Side-chain choices for an antibody against a Bradyrhizobium CHRD domain

How does one antibody satisfy a surface that mixes exposed hydrocarbon, bare backbone and charges of both signs? That is the problem posed by this site on a CHRD domain-containing protein from Bradyrhizobium. Isoleucines and glycines lie among acidic, basic and amide side chains, and any polar group that a binder covers needs a replacement for the water it loses.

Target sequence: MSRLQGTYVNDNIGAKLVISQANDSNGQITAASISYNGHNYPATGHYHFKNSTGPTTVAVLTGLDDSTGYVALSLTAENQEFKRLKSFGGLVNFNAETIGIGGAFIRQ

Starting antibody Fv: VH: QVQLVQSGAEVKKPGASVKVSCKAFGYTFTNHFIHWVRQAPGQGLEWVGWINPNTGETNYAQKFQGRVTMTRDTSISTAYMELSRLRSDDTAVYYCARINPKTQSLDIWGQGTMVTVSS VL: DIQMTQSPSSVSASVGDRVTIACRASESIDEFLNWYQQRPGKAPQLLIYAANILESGVPSRFSGSGSGTDFTLTINSLQPEDFATYYCQQSYTQPRTFGGGTKLEIK

The two are predicted to dock like this:
Amino acid sequence: MSRLQGTYVNDNIGAKLVISQANDSNGQITAASISYNGHNYPATGHYHFKNSTGPTTVAVLTGLDDSTGYVALSLTAENQEFKRLKSFGGLVNFNAETIGIGGAFIRQ
Amino acid sequence: QVQLVQSGAEVKKPGASVKVSCKAFGYTFTNHFIHWVRQAPGQGLEWVGWINPNTGETNYAQKFQGRVTMTRDTSISTAYMELSRLRSDDTAVYYCARINPKTQSLDIWGQGTMVTVSS
Amino acid sequence: DIQMTQSPSSVSASVGDRVTIACRASESIDEFLNWYQQRPGKAPQLLIYAANILESGVPSRFSGSGSGTDFTLTINSLQPEDFATYYCQQSYTQPRTFGGGTKLEIK
């Protein structure tokens, strides 16, 4: 079971990422959800790391929600303790507006 | 033009309540949290809490828990902060400010509302 | 809560001087630090976010540096309009704590 699995909160903007199923052997995130601004988006993604102590990049993408839009997050972790995932390329389409999502998603 | 406009100055007696308004212009009100920050005369900035204007969800600093209530009316793009059981050390300028979700910063501030609590 | 300590609490300087203001966090906040300027009688205004990125319209004489726990705001070639109080604020986690402020007085 991957250490990446867990709940990560960006409480400054009320955003939450839950990674429920991740597979270190192929870098797949097969079950995740992103909560933002009162909406919850099911999501999947992928992650890559160089070695057991090095940085990890994480990409998570939602499917379309028929009423609210979508979310895509591009995140990094300094190491595989995954204490925080920093957003460097997050986007939300919400209320017909595209909004950048930055900051840190802190492991709970 | 993006701006936040607050209600006018208030003078209150100890034990009363005050409700400050913050009206948003020039952006989609429901897409940005509104933070409230206060500043007592000659003092620094103190974070009071935030409201998510889309859902009404709030988060308050522990110091204000039980005395502060933040609400909003999305039909007029207005956030409110109500502080009850006022005491003299609640005398301060109260600011509303918008969070930028990308930068994690308070990029737009209201002009401030002076609340004076005196007997 | 993450405590933010600013130093000095005040500084006097002349137009043209280089001024440095320090901010220290009680625990690592990575680069998630903002700087605000508050001119007398006015609301605060954002100067710098993410420790070192200037907000749009901020003059290039302002710069920020640091990561982790130790941060600085530098003003090169101080101008009369820079008379103000400067606040750092961490944006890493709640509560969003501010430093105590540094009052910059122009001689």
């Amino acid at each position: 079971m991957s250490r990446l699995q867990g709940t990560y909160v960006n409480d400054n903007i009320g955003a939450k990422l839950v990674i429920s199923q991740a597979n270190d052997s192929n870098g797949q995130i097969t079950a995740a959800s992103i909560s933002y601004n009162g909406h919850n988006y099911p999501a999947t993604g992928h992650y890559h790391f160089k070695n057991s102590t090095g940085p990890t990049t994480v990409a998570v993408l939602t499917g379309l929600d028929d009423s609210t839009g979508y979310v895509a997050l591009s995140l990094t972790a300094e190491n595989q303790e995954f204490k925080r995932l920093k957003s460097f390329g997050g986007l939300v389409n919400f209320n017909a507006e595209t909004i950048g999502i930055g900051g840190a998603f802190i492991r709970q | 033009q993006v701006q936040l406009v607050q209600s006018g100055a208030e003078v209150k007696k100890p034990g009363a309540s005050v409700k400050v308004s913050c009206k948003a212009f020039g952006y989609t009100f429901t897409n940005h949290f509104i933070h409230w920050v206060r500043q007592a005369p000659g003092q620094g900035l103190e974070w009071v809490g935030w409201i998510n204007p889309n859902t009404g969800e709030t988060n308050y600093a522990q110091k204000f828990q039980g005395r502060v209530t933040m609400t909003r009316d999305t039909s007029i793009s207005t956030a409110y902060m109500e502080l009850s059981r006022l005491r003299s050390d609640d005398t301060a300028v109260y600011y509303c400010a918008r969070i930028n979700p990308k930068t994690q910063s308070l990029d737009i501030w209201g002009q401030g509302t002076m609340v004076t609590v005196s007997s | 809560d993450i405590q933010m300590t600013q130093s000095p609490s005040s500084v006097s300087a002349s137009v043209g001087d280089r001024v440095t203001i320090a901010c220290r966090a009680s625990e690592s906040i990575d680069e998630f630090l903002n700087w605000y300027q508050q001119r007398p009688g006015k609301a605060p205004q954002l100067l710098i976010y993410a420790a070192n990125i200037l907000e749009s319209g901020v003059p290039s004489r302002f710069s920020g540096s640091g990561s982790g726990t130790d941060f600085t705001l530098t003003i090169n070639s101080l101008q009369p309009e820079d008379f103000a109080t400067y606040y750092c604020q961490q944006s890493y986690t709640q509560p969003r704590t501010f430093g105590g402020g540094t009052k910059l007085e122009i001689k």

Every structure and binding outcome here is computed rather than measured. Antibody residues carry H: for the heavy chain or L: for the light, target residues have no prefix, and numbering is sequential along each chain. Each variant is made from the parent, the best design so far.

What's the predicted effect of H:His32Tyr on binding?

Result: Strongly positive. In CDR-H1, histidine makes no lasting contact with the target, whereas tyrosine hydrogen-bonds to Glu97 and rests against both Glu97 and Ile99. Neighboring H:Asn31 gains contacts with Tyr36, Asn37 and Phe94, although H:Thr28 loses its bond to Glu97. The larger ring probably seats the loop better. This variant becomes the parent.

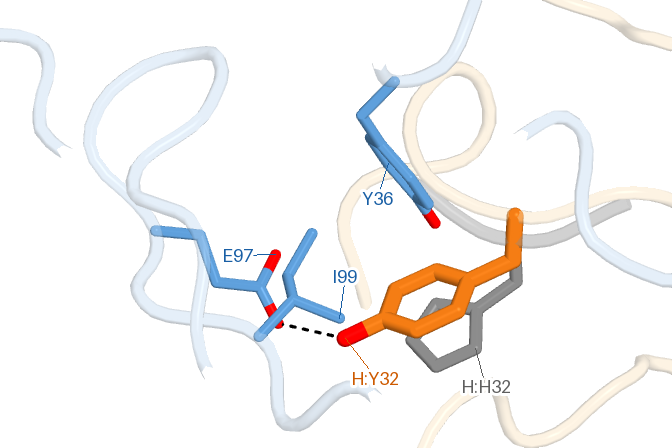
H:His32Tyr, with the old side chain gray, the new one orange, and target residues Tyr36, Glu97 and Ile99 blue. These views use one predicted model apiece and draw its polar contacts as dashes; the text follows the consensus of the predictions, so the two can differ.

Can L:Arg96Gln be regarded as beneficial for engaging the target?

Result: No, it is predicted to be inconsequential. This CDR-L3 position still touches Asn12 but stops hydrogen-bonding to it. L:Gln94 picks up a bond to Asn12, which may compensate. The parent keeps arginine.

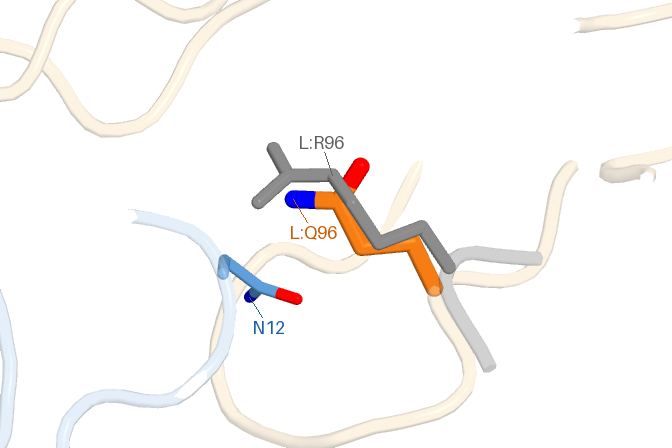
L:Arg96Gln beside target Asn12.

How would you describe the impact of L:Gln94Thr on binding?

Result: Positive, as modelled. Glutamine at this CDR-L3 position bonds to the backbone of Asp11. The shorter threonine bonds to its side chain and also touches Asn12. H:Trp50 and H:Asn59 now hydrogen-bond to Asp11 too, suggesting that a compact residue lets this target loop settle between the chains. Threonine is carried forward.

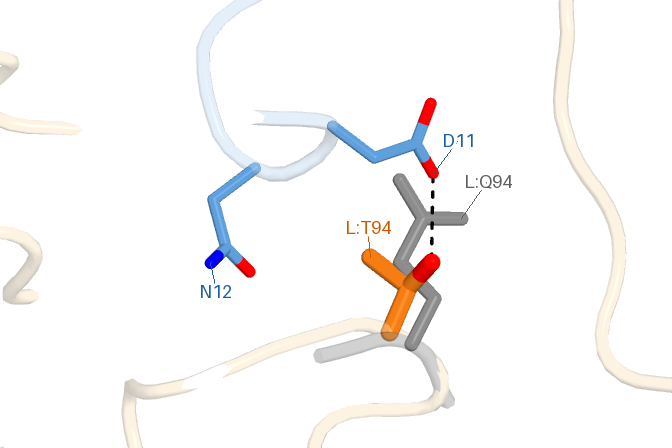
L:Gln94Thr with target Asp11 and Asn12.

Where does L:Thr94Tyr stand relative to the parent?

Result: Far behind in predicted binding. Tyrosine still touches Asp11, but threonine's hydrogen bond and its Asn12 contact disappear, and H:Trp50 loses hold of Asp11. The ring probably crowds the loop, so threonine stays.

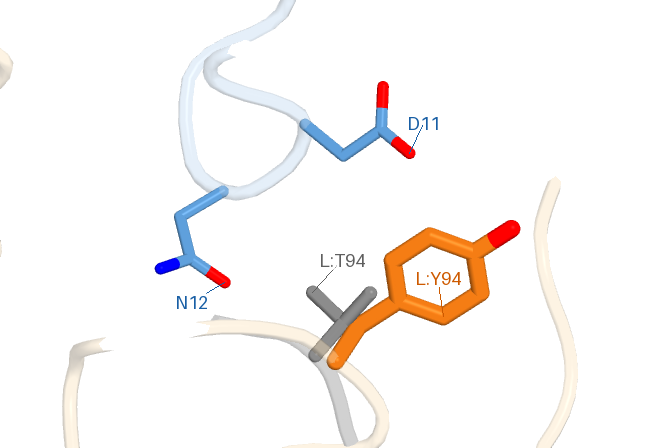
L:Thr94Tyr with target Asp11 and Asn12.

How does H:Tyr32Leu stack up against the parent?

Result: Roughly level in computed binding. Leucine only grazes Tyr36, Asn37 and Ile99, and H:Thr28 takes over hydrogen bonding to Glu97. Tyrosine's own bond therefore looks dispensable, though the contacts do not fully explain why leucine does so well. Tyrosine is retained.

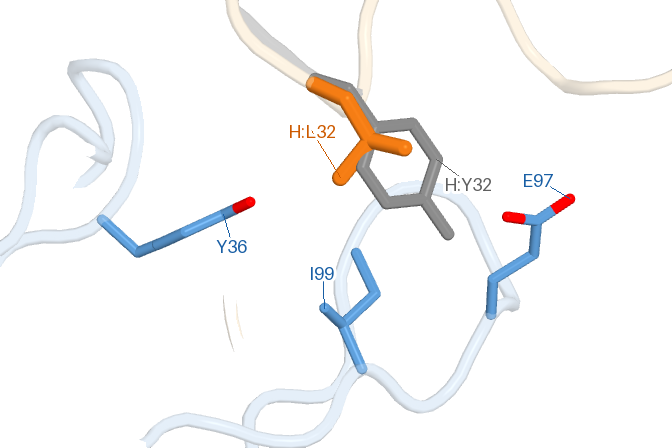
H:Tyr32Leu near target Tyr36, Glu97 and Ile99.

Imagine the parent with only H:Asn59Ile changed. How would its affinity compare?

Result: Lower predicted affinity. In CDR-H2, asparagine donates a hydrogen bond to Asp11, which isoleucine's hydrocarbon side chain cannot do. H:Trp50 and L:Thr94 also lose their packing against Asp11, so these contacts seem to support one another. Asparagine stays.

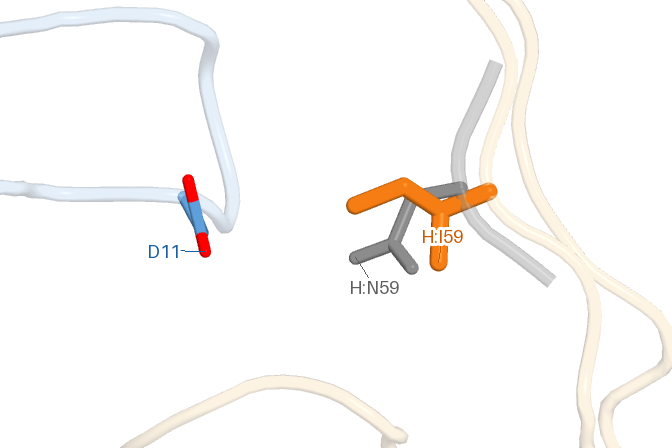
H:Asn59Ile near target Asp11.

What's the expected effect of L:Asp30Glu on binding?

Result: Neutral. Either acid at this CDR-L1 position forms a salt bridge with Arg84. The longer glutamate leans on Arg84 where aspartate leans on Lys86, apparently an even trade. The parent is unchanged.

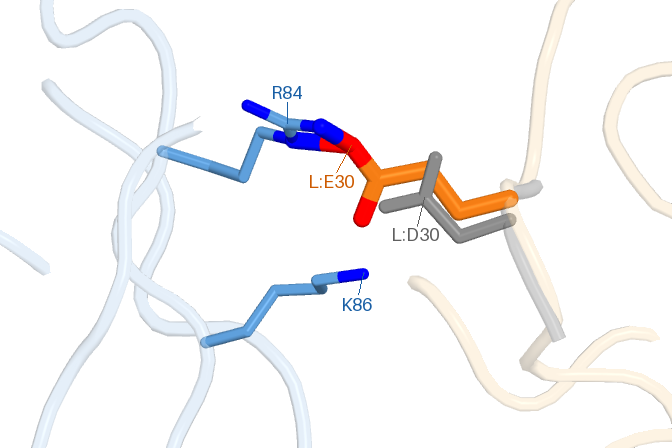
L:Asp30Glu with target Arg84 and Lys86.

Does H:Ile99Glu count as beneficial for binding?

Result: No, it is predicted to be highly detrimental. This CDR-H3 isoleucine sits against the target's Ile13, while glutamate scarcely reaches Asn12 or Ile13. H:Tyr32 also loses its packing against target Glu97 and Ile99. Putting a charge beside hydrocarbon probably costs hydration with little in return. Isoleucine stays.

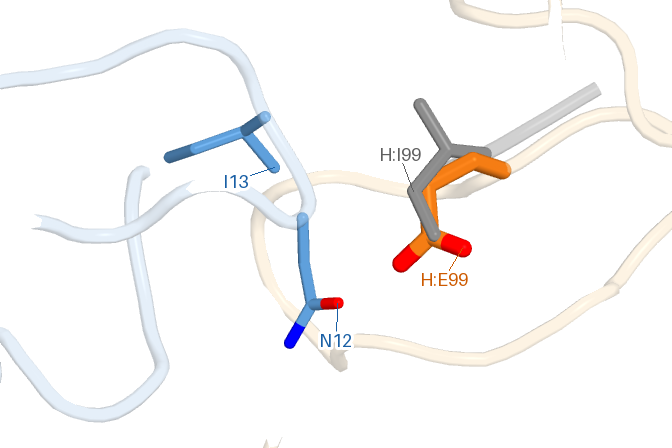
H:Ile99Glu near target Asn12 and Ile13.

What is the likely impact of H:Pro101Phe on binding?

Result: Negative, by prediction. Phenylalanine preserves this CDR-H3 proline's contacts with Ile13, Tyr36 and Ile99 and its backbone bond to Gly102, and even adds Ile101. However, H:Thr30 and H:Asn31 lose backbone bonds to Asn37 and Tyr36, respectively. The extra bulk may displace CDR-H1, outweighing new CDR-H2 contacts with Asn37. Proline is kept.

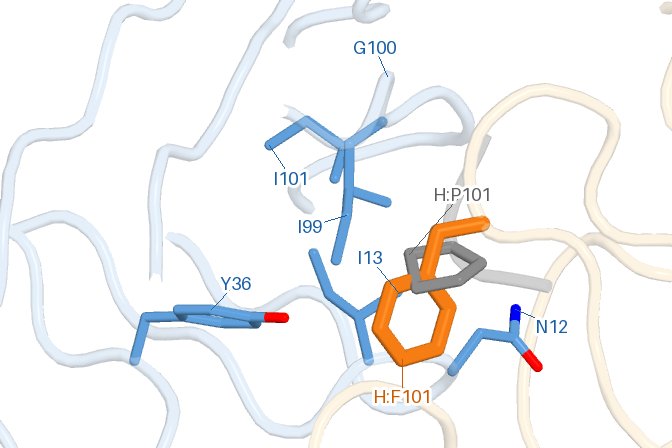
H:Pro101Phe among target Ile13, Tyr36, Ile99 and Ile101.

Where does L:Asp30Lys place relative to the parent?

Result: Behind it in modelled binding. Lysine finds a salt bridge with Glu78, but replaces attraction to Arg84 with a nearby like charge. Some Asp11 contacts disappear elsewhere too. Since glutamate is tolerated here, charge appears to matter more than length. Aspartate stays.

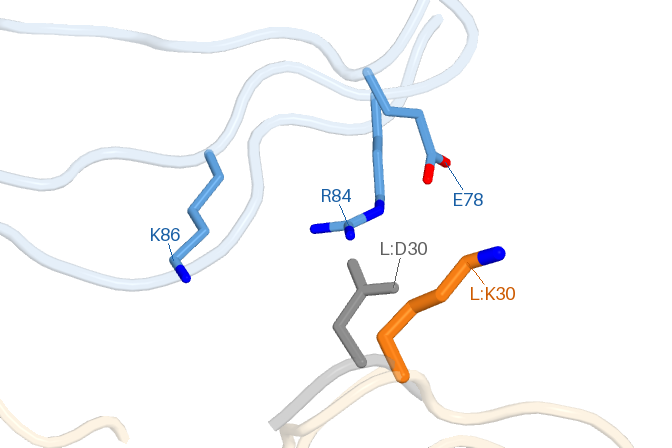
L:Asp30Lys with target Glu78, Arg84 and Lys86.

How does H:Lys102Arg measure up against the parent?

Result: About level in predicted binding. Both residues lie against Gly100 and pair with it backbone to backbone, a CDR-H3 bond that needs no particular side chain. A new contact between L:Glu31 and Phe88 brings no evident advantage, and lysine remains.

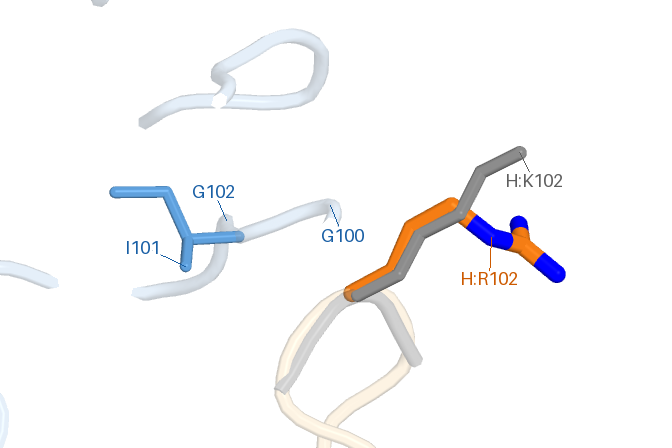
H:Lys102Arg alongside target Gly100, Ile101 and Gly102.

Suppose a variant differs from the parent only by H:Asn31Glu. How would its affinity compare?

Result: Lower, as computed. Asparagine is a hub in CDR-H1, hydrogen-bonding to Tyr36, Phe94, Asn95 and Glu97. Glutamate retains only the packing against Ile99 and brings its negative charge close to Glu97. Lost bonds and repulsion probably both contribute, and asparagine stays.

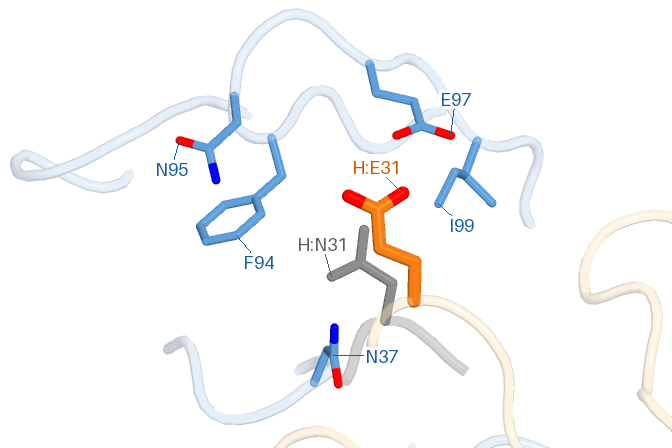
H:Asn31Glu among target Phe94, Asn95, Glu97 and Ile99.

What's the predicted effect of H:Tyr32Asn on binding?

Result: Negative. Asparagine gives up tyrosine's contacts with Glu97 and Ile99 and merely brushes Tyr36, while H:Asn31 loses its bond to Asn95. H:Thr28 bonds to Glu97, as it does with leucine, but here that is not enough. With tyrosine and leucine ahead of histidine and asparagine, hydrophobic bulk may be what supports this loop. Tyrosine remains.

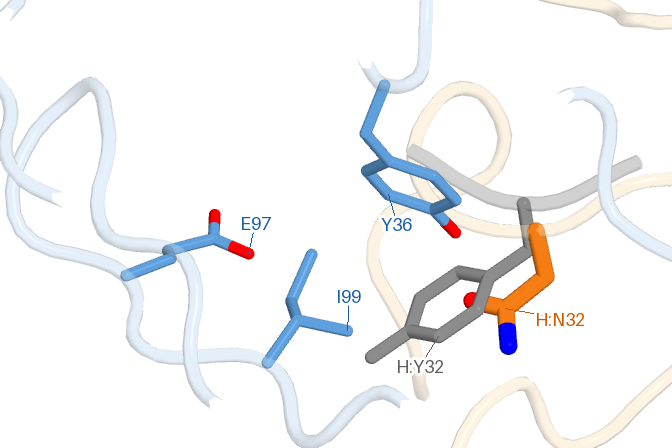
H:Tyr32Asn near target Tyr36, Glu97 and Ile99.

Can L:Tyr92Leu be considered beneficial for engaging the target?

Result: Yes, it is predicted to be beneficial. In CDR-L3, leucine gives up tyrosine's hydrogen bond to Arg84 and its contact with Ala104, but still nestles against Arg84 and Ile106, and its backbone now bonds to Asn12. The backbone of L:Ser28 gains a bond to Arg84, and L:Asp30 forms a salt bridge with Lys86. The smaller side chain may let these loops fit more closely. This variant becomes the parent.

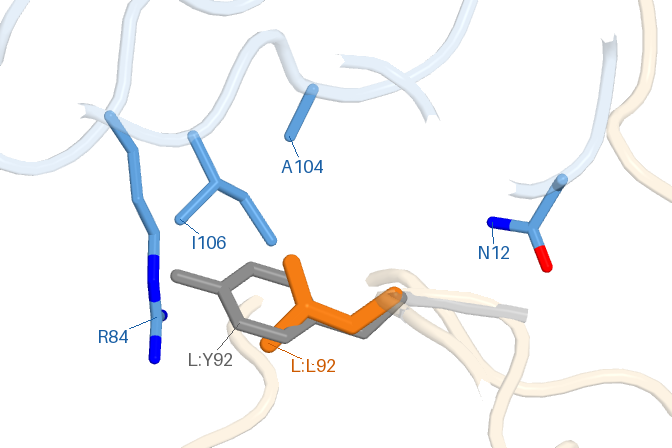
L:Tyr92Leu with target Asn12, Arg84, Ala104 and Ile106.

How would you sum up the impact of H:Asn52His on binding?

Result: Negative, according to the prediction. Asparagine in CDR-H2 hardly meets Asn37, whereas histidine packs against it and adds a hydrogen bond. Meanwhile, H:Trp50 loses a bond to Asp11, L:Thr94 loses contact with Asn12, and L:Asp30 comes near the like-charged Glu78. These costs plausibly exceed the local gain, so asparagine stays.

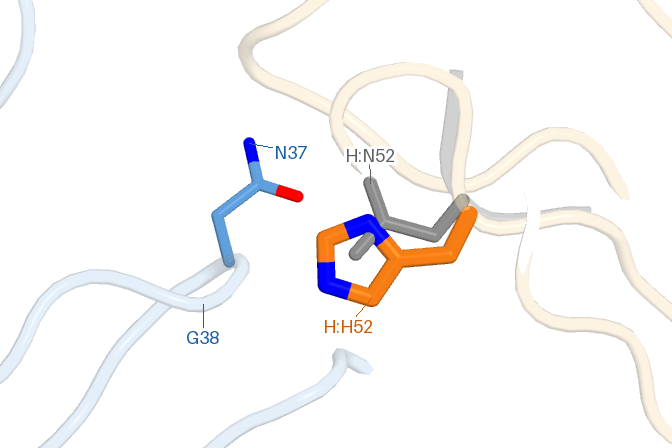
H:Asn52His beside target Asn37 and Gly38.

Where does L:Thr93Gln stand against the parent?

Result: Level with it in expected binding. Both side chains make only glancing contact with Asn12 and Ile106, so this CDR-L3 position probably contributes little directly. Threonine is kept.

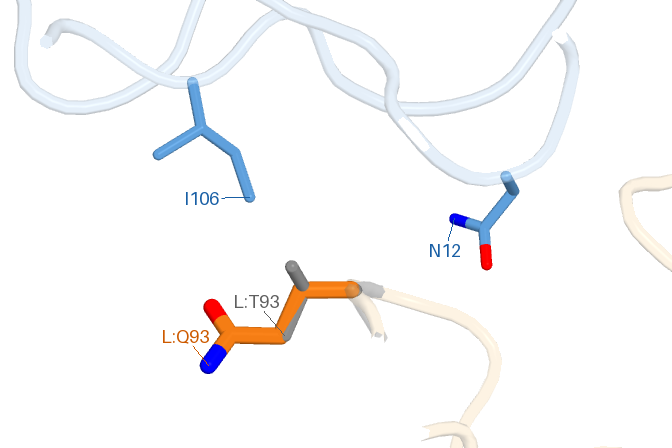
L:Thr93Gln near target Asn12 and Ile106.

The best design overall combines H:His32Tyr/L:Gln94Thr/L:Tyr92Leu. It ranks far above the start in predicted binding, and its interface is modelled with confidence.

Final sequence: VH: QVQLVQSGAEVKKPGASVKVSCKAFGYTFTNYFIHWVRQAPGQGLEWVGWINPNTGETNYAQKFQGRVTMTRDTSISTAYMELSRLRSDDTAVYYCARINPKTQSLDIWGQGTMVTVSS VL: DIQMTQSPSSVSASVGDRVTIACRASESIDEFLNWYQQRPGKAPQLLIYAANILESGVPSRFSGSGSGTDFTLTINSLQPEDFATYYCQQSLTTPRTFGGGTKLEIK

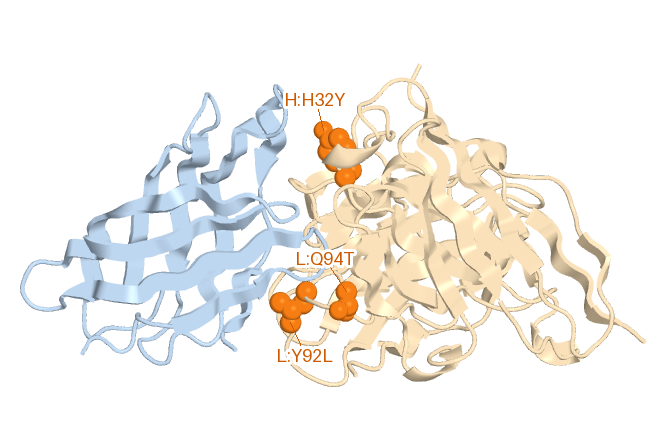
The final complex, with the target pale blue, the antibody pale orange, and the side chains that differ from the start as orange spheres.

So what does this target want? Around Ile13 and Ile99, the predictions favor hydrophobic side chains that fit: H:Ile99, H:Pro101, and tyrosine or leucine at H:32. Beside them, H:Asn31 supplies a neutral amide for Asn95 and Glu97, while the CDR-H3 backbone pairs with Gly100 and Gly102. At Asp11 and Asn12, they favor a compact L:Thr94 working with the hydrogen-bond donors H:Asn59 and H:Trp50. Near Arg84 and Lys86, they favor an acid at L:30, with leucine at L:92 covering Ile106.

The predictions argue against an acid at H:31 or H:99, a positive charge at L:30, a large aromatic ring at L:94 or H:101, a small polar residue at H:32, and removal of the donor at H:59. They also favor judging the interface as a whole, since a residue such as histidine at H:52 can gain contacts of its own while others lose theirs.